Designing a minibinder against transcription elongation factor GreA

The target is GreA, a bacterial transcription elongation factor, here from the Terrabacteria group. The site lies mainly along a helical surface that mixes charged and nonpolar residues, and the binder is a helical protein of 82 residues. All structures and outcomes described here are computed, not measured.

Target sequence: MNNLEKPVYVSADGLKKLQAELEELRTTKRTEVAERIHAAMEFGDFTENSELEQAKNDQAFLEGRIMTLEQMIKNAQIIDEKTKHDLVEVGSHVTVEADGQREKYVIVGSAEASPAEGKISNESPVGRALQGHRAGETVKVSVPAGTMEMKILAVS

Starting binder sequence: SIEELEKEAFKVLYEMAEILKKNGKEAQGDELLKVIESYKKNKDIQDLYKIAAVVYKAKDEDLPELFNEYMLLAEELIEELQ

This is the structural model for those sequences.
Amino acid sequence: MNNLEKPVYVSADGLKKLQAELEELRTTKRTEVAERIHAAMEFGDFTENSELEQAKNDQAFLEGRIMTLEQMIKNAQIIDEKTKHDLVEVGSHVTVEADGQREKYVIVGSAEASPAEGKISNESPVGRALQGHRAGETVKVSVPAGTMEMKILAVS
Amino acid sequence: SIEELEKEAFKVLYEMAEILKKNGKEAQGDELLKVIESYKKNKDIQDLYKIAAVVYKAKDEDLPELFNEYMLLAEELIEELQ
């Protein structure tokens, strides 16, 4: 087996959510899909291949999601509150100082970005510049007007 | 956006189709490409499920990481399309 998988970094709460979803899929959803397949076969679905095929496709998707969750949980590394809270990453709350102004950001994925709410994308210029840095560091951010410096005051 | 999710998903899917063909599973690679094109035409969520079935059934040892990537993208797409 050629395993090149990297660790999945997750909060303790995030891990709990993944485990809860896995449990629901393994118990409730698996049973629902199995009953759909059984019903499709029992009612002579040999002449209506699309219903049985759809139920089998749903089963494959469900089993694929279960496999994904199992792998993510197996490779999960919980962010150490003492060490990991020192580094800016997705989910971090960051206090910065720029141009004499203090601002608080939450680093999020691009789909959840909301600058008015202080949620900045990890893929934005600011988000990329902050990624992986600690409190006390100064980073340079490329903006249209040039390079802007931000000092990281706190990471949590 | 739906468009960004689709772009990333297609990138992953085309890579998986290439790997399938490289590994002597050309029929499965061709089937995958066919379902991708069906999705592009119809935007049918059922094609996203069928794609998963094609890849899962192929049981190719080089695909698990890409398949996991697809599954995450597909879940987001299904939520956006509902």

In the starting design, the binder's third and fourth helices face the target. Binder residues Tyr49, Ala52, Met71, Ala74, Glu75 and Ile78 gather around target Phe61. Binder Lys50 forms a salt bridge with target Glu53, as does binder Glu75 with target Arg65. Further along, binder Tyr56, Phe67, Asn68 and Leu72 cover the target's surface from Glu63 to Thr68. Each new design is made from, and compared with, the best design so far.

The Lys50Asn variant is predicted to bind the target worse. Lys50, on the binder's third helix, pairs with target Glu53, and the shorter, neutral asparagine cannot form that salt bridge. The variant cannot be placed reliably on the target, so this explanation is an inference. Lysine stays.

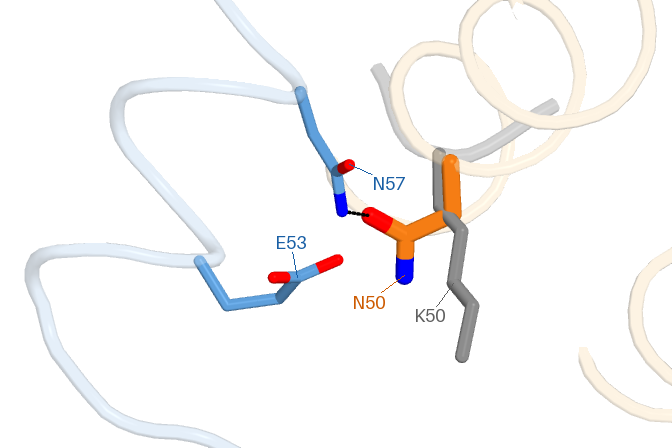
Lys50Asn near target Glu53 and Asn57, with the old side chain in gray, the new one in orange and the target's residues in blue. Throughout, dashed lines are the polar contacts of just the one model drawn; some don't hold up in repeat predictions, and the text doesn't count them.

Phe67Leu seems to diminish predicted affinity. From the fourth helix, the phenylalanine ring lies against target Gly64 and Met67. Glycine leaves room that a broad ring may fill better than leucine, although the variant's own contacts are uncertain. The substitution is dropped.

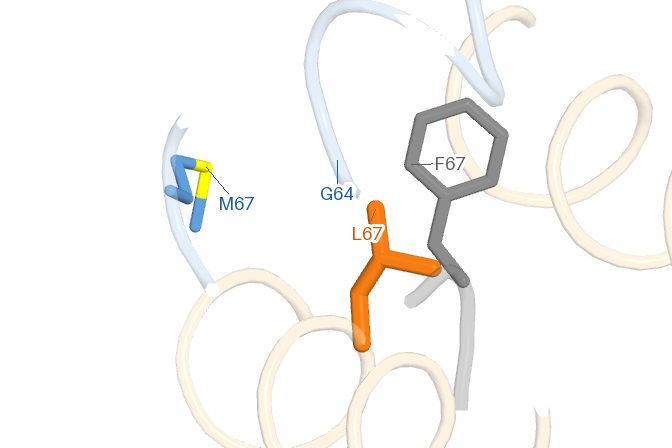
Phe67Leu beside target Gly64 and Met67.

For Tyr49Lys, the prediction is that binding improves. Tyrosine at this third-helix position rests against target Asn57, Asp58 and Phe61. Lysine keeps contact with Phe61 and forms a salt bridge with Asp58, so either its charge or its slimmer shape may suit the spot. This becomes the best design so far.

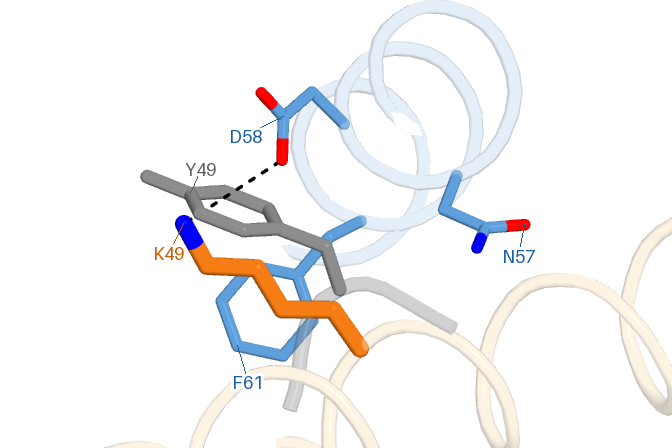
Tyr49Lys with target Asn57, Asp58 and Phe61.

With Leu48Lys, the binder is expected to bind the target far less avidly. Leu48, on the third helix, only grazes target Phe61, and no dependable arrangement emerges for the variant. So light a contact does not explain the loss; perhaps leucine supports the binder's own fold, which a charge would disturb. Leucine is retained.

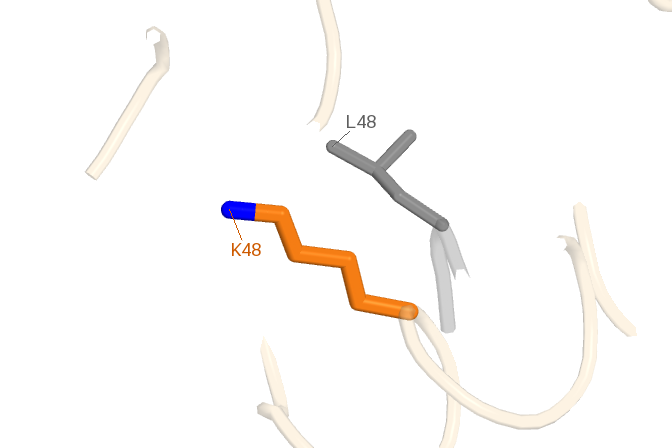
Leu48Lys, with the variant laid onto the earlier design's pose and no target residue near enough to draw.

With Met71Arg introduced, computed affinity falls sharply. Methionine reaches from the fourth helix to target Phe61, Gly64 and Arg65. Where arginine would sit is unclear, but it plausibly brings a bulky positive group into a tight space beside the target's own Arg65. The design is set aside.

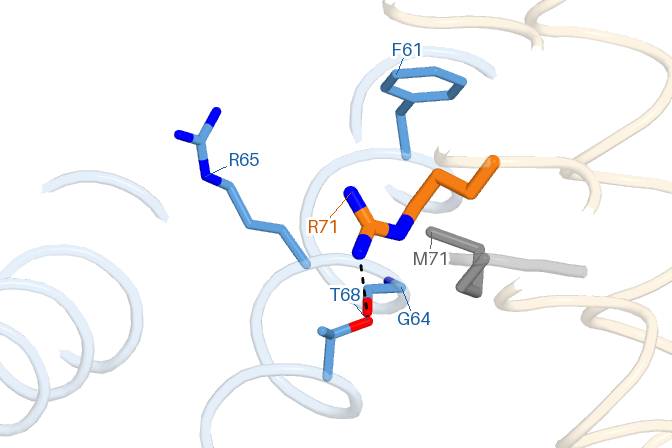
Met71Arg among target Phe61, Gly64, Arg65 and Thr68.

The variant combining Lys50Thr and Ala53Phe is predicted to bind far worse. Before these third-helix substitutions, Lys50 pairs with target Glu53 and leans on Asn57, while binder Ala53 just brushes target Asn57 and Ala60. Threonine removes the charge and phenylalanine may crowd the target helix, but the new complex is uncertain and their effects cannot be separated. Neither is kept.

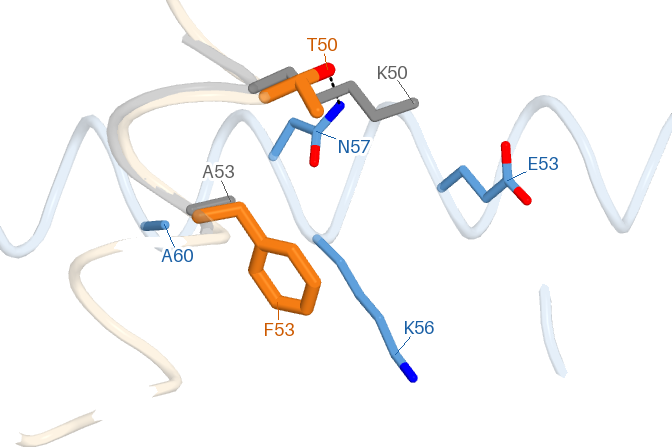
Lys50Thr and Ala53Phe with target Glu53, Lys56, Asn57 and Ala60.

Lys49Tyr together with Ala52Lys seems to diminish modelled affinity greatly. Restoring tyrosine gives up the salt bridge to target Asp58, while the other substitution puts a long, charged side chain where a small alanine fits against target Phe61. Both could contribute, though there is no trustworthy bound structure to show how. The binder keeps Lys49 and Ala52.

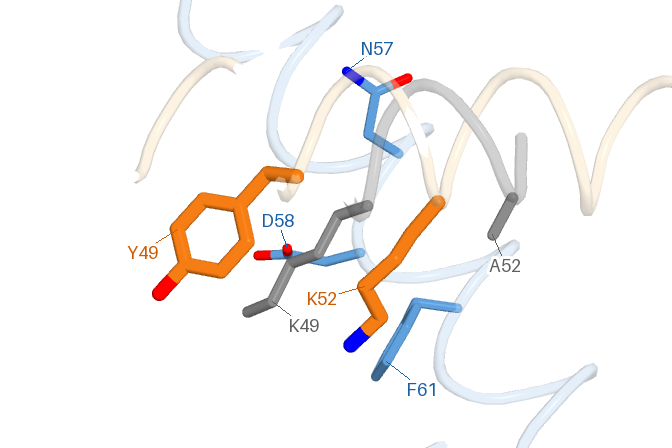
Lys49Tyr and Ala52Lys laid onto the earlier design's pose, with target Asn57, Asp58 and Phe61.

For Glu69Lys with Ile78Glu, both on the fourth helix, predicted binding holds. Glu69 has a glancing contact with target Asn3, and lysine finds no lasting partner. Ile78 sits against target Phe61, which glutamate scarcely reaches. These contacts appear peripheral, unless the substitutions offset each other. The best design so far is unchanged.

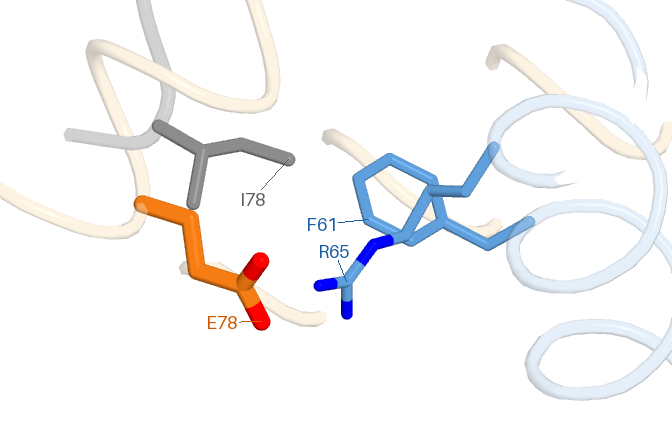
Ile78Glu near target Phe61 and Arg65.

With Glu65Tyr, the binder is expected to bind much as before. Glutamate at this fourth-helix position skims target Asn2 and Leu4, and tyrosine lies more fully against both. Extra contact near the end of the target chain may be worth little because such ends are often mobile. Tyrosine is not adopted.

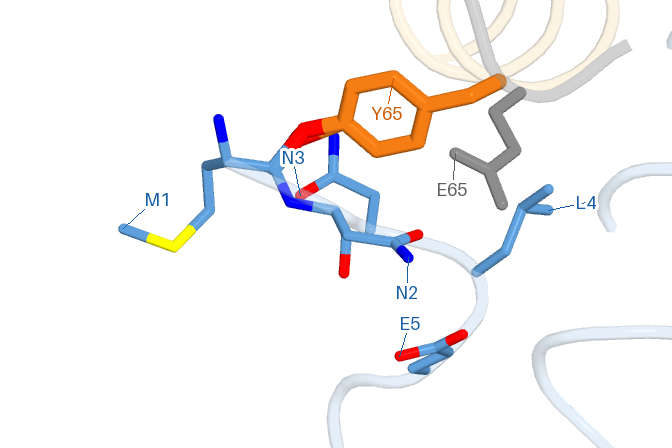
Glu65Tyr beside target residues Met1 through Glu5.

With Lys57Tyr introduced, predicted affinity rises. Lys57, on the third helix, has no persistent contact with the target. Tyrosine lies against target Lys56 and makes a hydrogen bond to Gln59. Its ring suits the hydrocarbon stretch of a lysine and its hydroxyl suits an amide, so the gain probably comes from extending the interface. Tyr57 joins Lys49 in the best design so far.

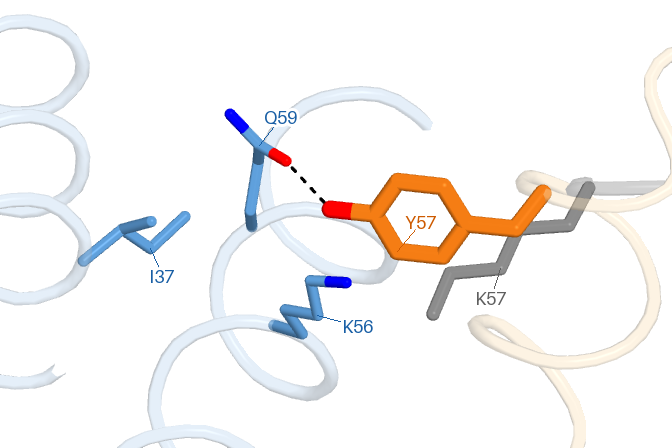
Lys57Tyr with target Ile37, Lys56 and Gln59.

The Lys49Val variant is predicted to bind about as well. Valine preserves the contacts that lysine now makes with target Asn57 and Phe61, but loses the salt bridge to Asp58. That bridge therefore seems dispensable here, and the earlier gain at this position may owe something to removing the bulky tyrosine. Lysine remains.

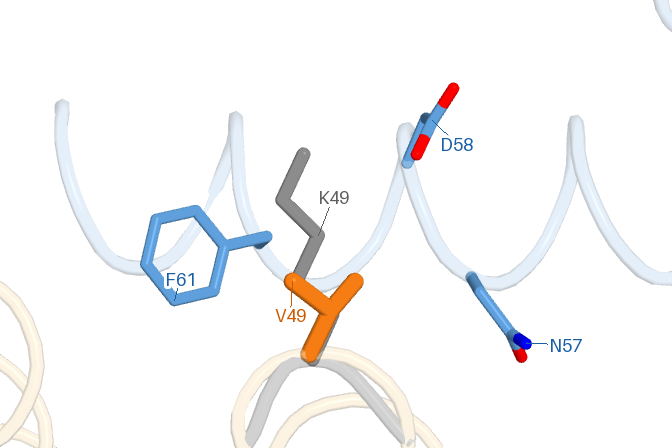
Lys49Val, with the old binder laid onto the new pose beside target Asn57, Asp58 and Phe61.

Lys50Asn combined with Glu75Gln seems to lower computed affinity. Binder position 50 trades its salt bridge with target Glu53 for a hydrogen bond to Asn57. Binder position 75 keeps its hydrogen bond to target Thr68, but leaves Phe61 and exchanges its salt bridge with Arg65 for a hydrogen bond. Elsewhere, binder Lys49 loses its bridge to target Asp58, and binder Ala74 loses contact with target Phe61. Neutral amides may hold the helices in place less well than charged pairs do. Both substitutions are discarded.

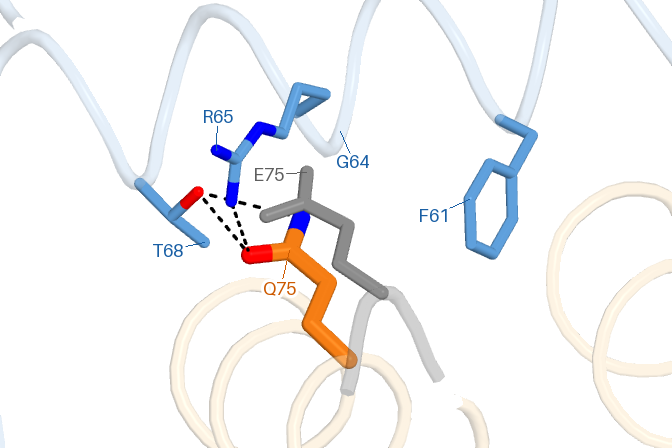
Glu75Gln with target Phe61, Gly64, Arg65 and Thr68.

For Asn68Ile with Met71Gln, modelled binding improves. On the fourth helix, Asn68 touches target Leu4 and Met67, whereas isoleucine offers a nonpolar surface to Met67 and Thr68. Binder Gln71 keeps methionine's contacts with target Phe61 and Gly64, also reaches Arg65 and Thr68, and forms a hydrogen bond to the backbone of Phe61. Unlike arginine, glutamine is neutral and close to methionine in size, which may be why it fits. Neither substitution can be credited alone, and both are carried forward.

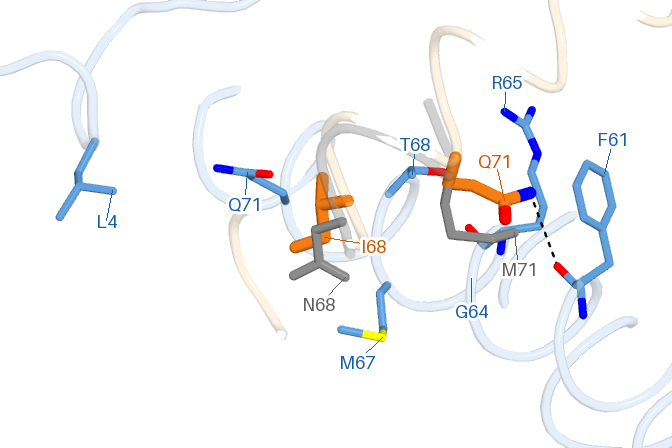
Asn68Ile and Met71Gln with target residues including Phe61, Gly64, Arg65, Met67 and Thr68.

With Gly29Ala, the prediction is that the binder may well bind just as before. This position is on the second helix, where neither residue makes sustained contact with the target. Alanine generally favors a helix more than glycine does, but no benefit shows here, and glycine stays.

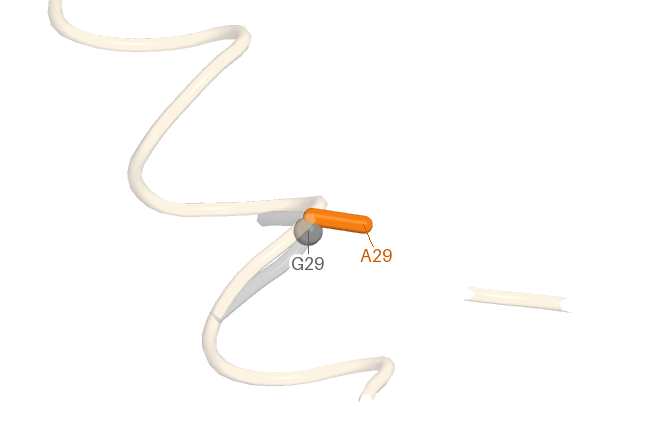
Gly29Ala, with no target residue close enough to draw.

With Glu26Lys introduced, computed affinity holds steady. Neither side chain at this second-helix position engages the target consistently, which probably explains why reversing the charge is tolerated. Binder Ile68 picks up a contact with target Leu4, to no evident advantage. The substitution is not retained.

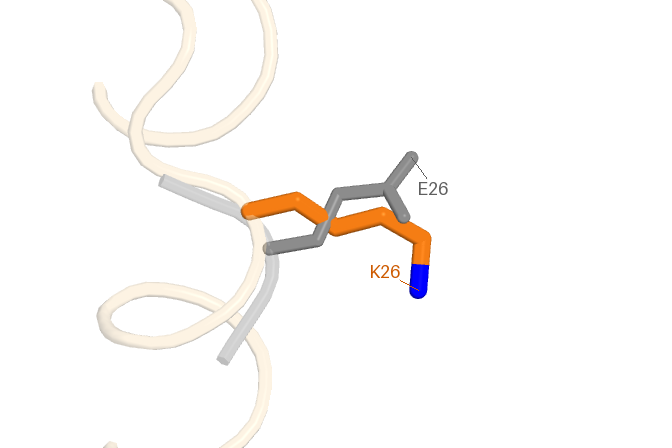
Glu26Lys, with no target residue in drawing range.

The Glu65Asn variant is predicted to bind about equally well. Glutamate makes a faint contact with target Leu4, and asparagine has no regular partner. As with tyrosine earlier, the side chain at this edge of the binder seems to matter little. Glutamate stays.

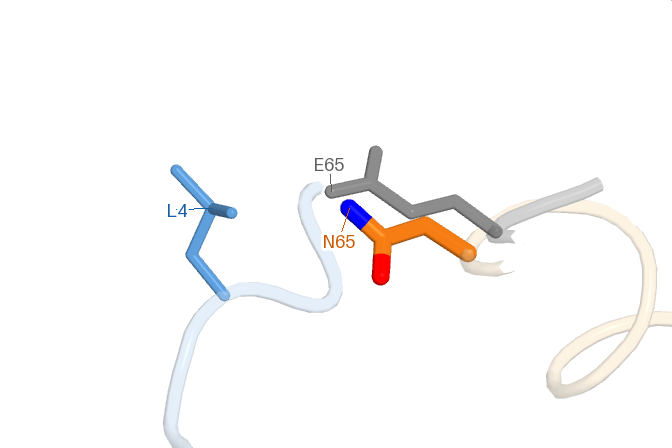
Glu65Asn near target Leu4.

The best design overall carries Tyr49Lys, Lys57Tyr, Asn68Ile and Met71Gln. It is predicted to bind far better than the starting design, and its interface is modelled with confidence.

Final binder sequence: SIEELEKEAFKVLYEMAEILKKNGKEAQGDELLKVIESYKKNKDIQDLKKIAAVVYYAKDEDLPELFIEYQLLAEELIEELQ

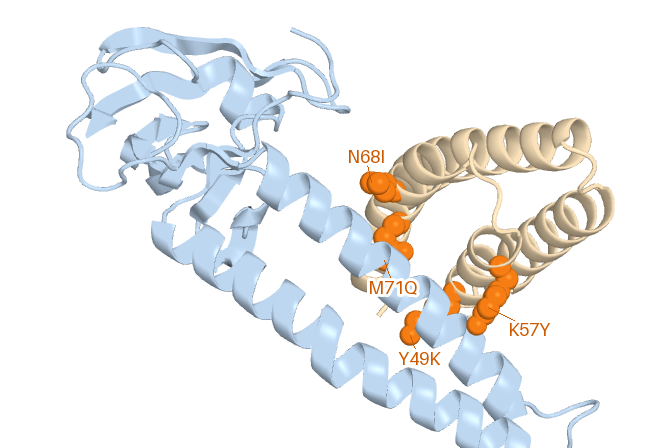
The whole final complex, with the target in pale blue, the binder in pale orange and the side chains that differ from the start as orange spheres.

The predictions favor a binder that fits closely around target Phe61 and covers the neighboring Gly64, Met67 and Thr68. On the binder, that means small alanines at 52 and 74, an aromatic ring at 67, and nonpolar isoleucine at 68 together with a neutral, hydrogen-bonding glutamine at 71. At binder position 49, lysine is preferred to tyrosine and valine does about as well as lysine. Tyrosine at 57 extends the interface to target Lys56 and Gln59.

They also favor complementary charges flanking this center: a positive residue at binder position 50 for target Glu53 and, less certainly because it is never changed alone, a negative one at 75 for target Arg65. Binder positions 26, 29 and 65, and 69 and 78 as a pair, tolerate the substitutions tried. The changes to avoid are lysine in place of binder Leu48, arginine at 71, leucine at 67 and loss of the charge at 50. Large side chains at 52 and 53 are suspect too, though each appears only alongside another substitution.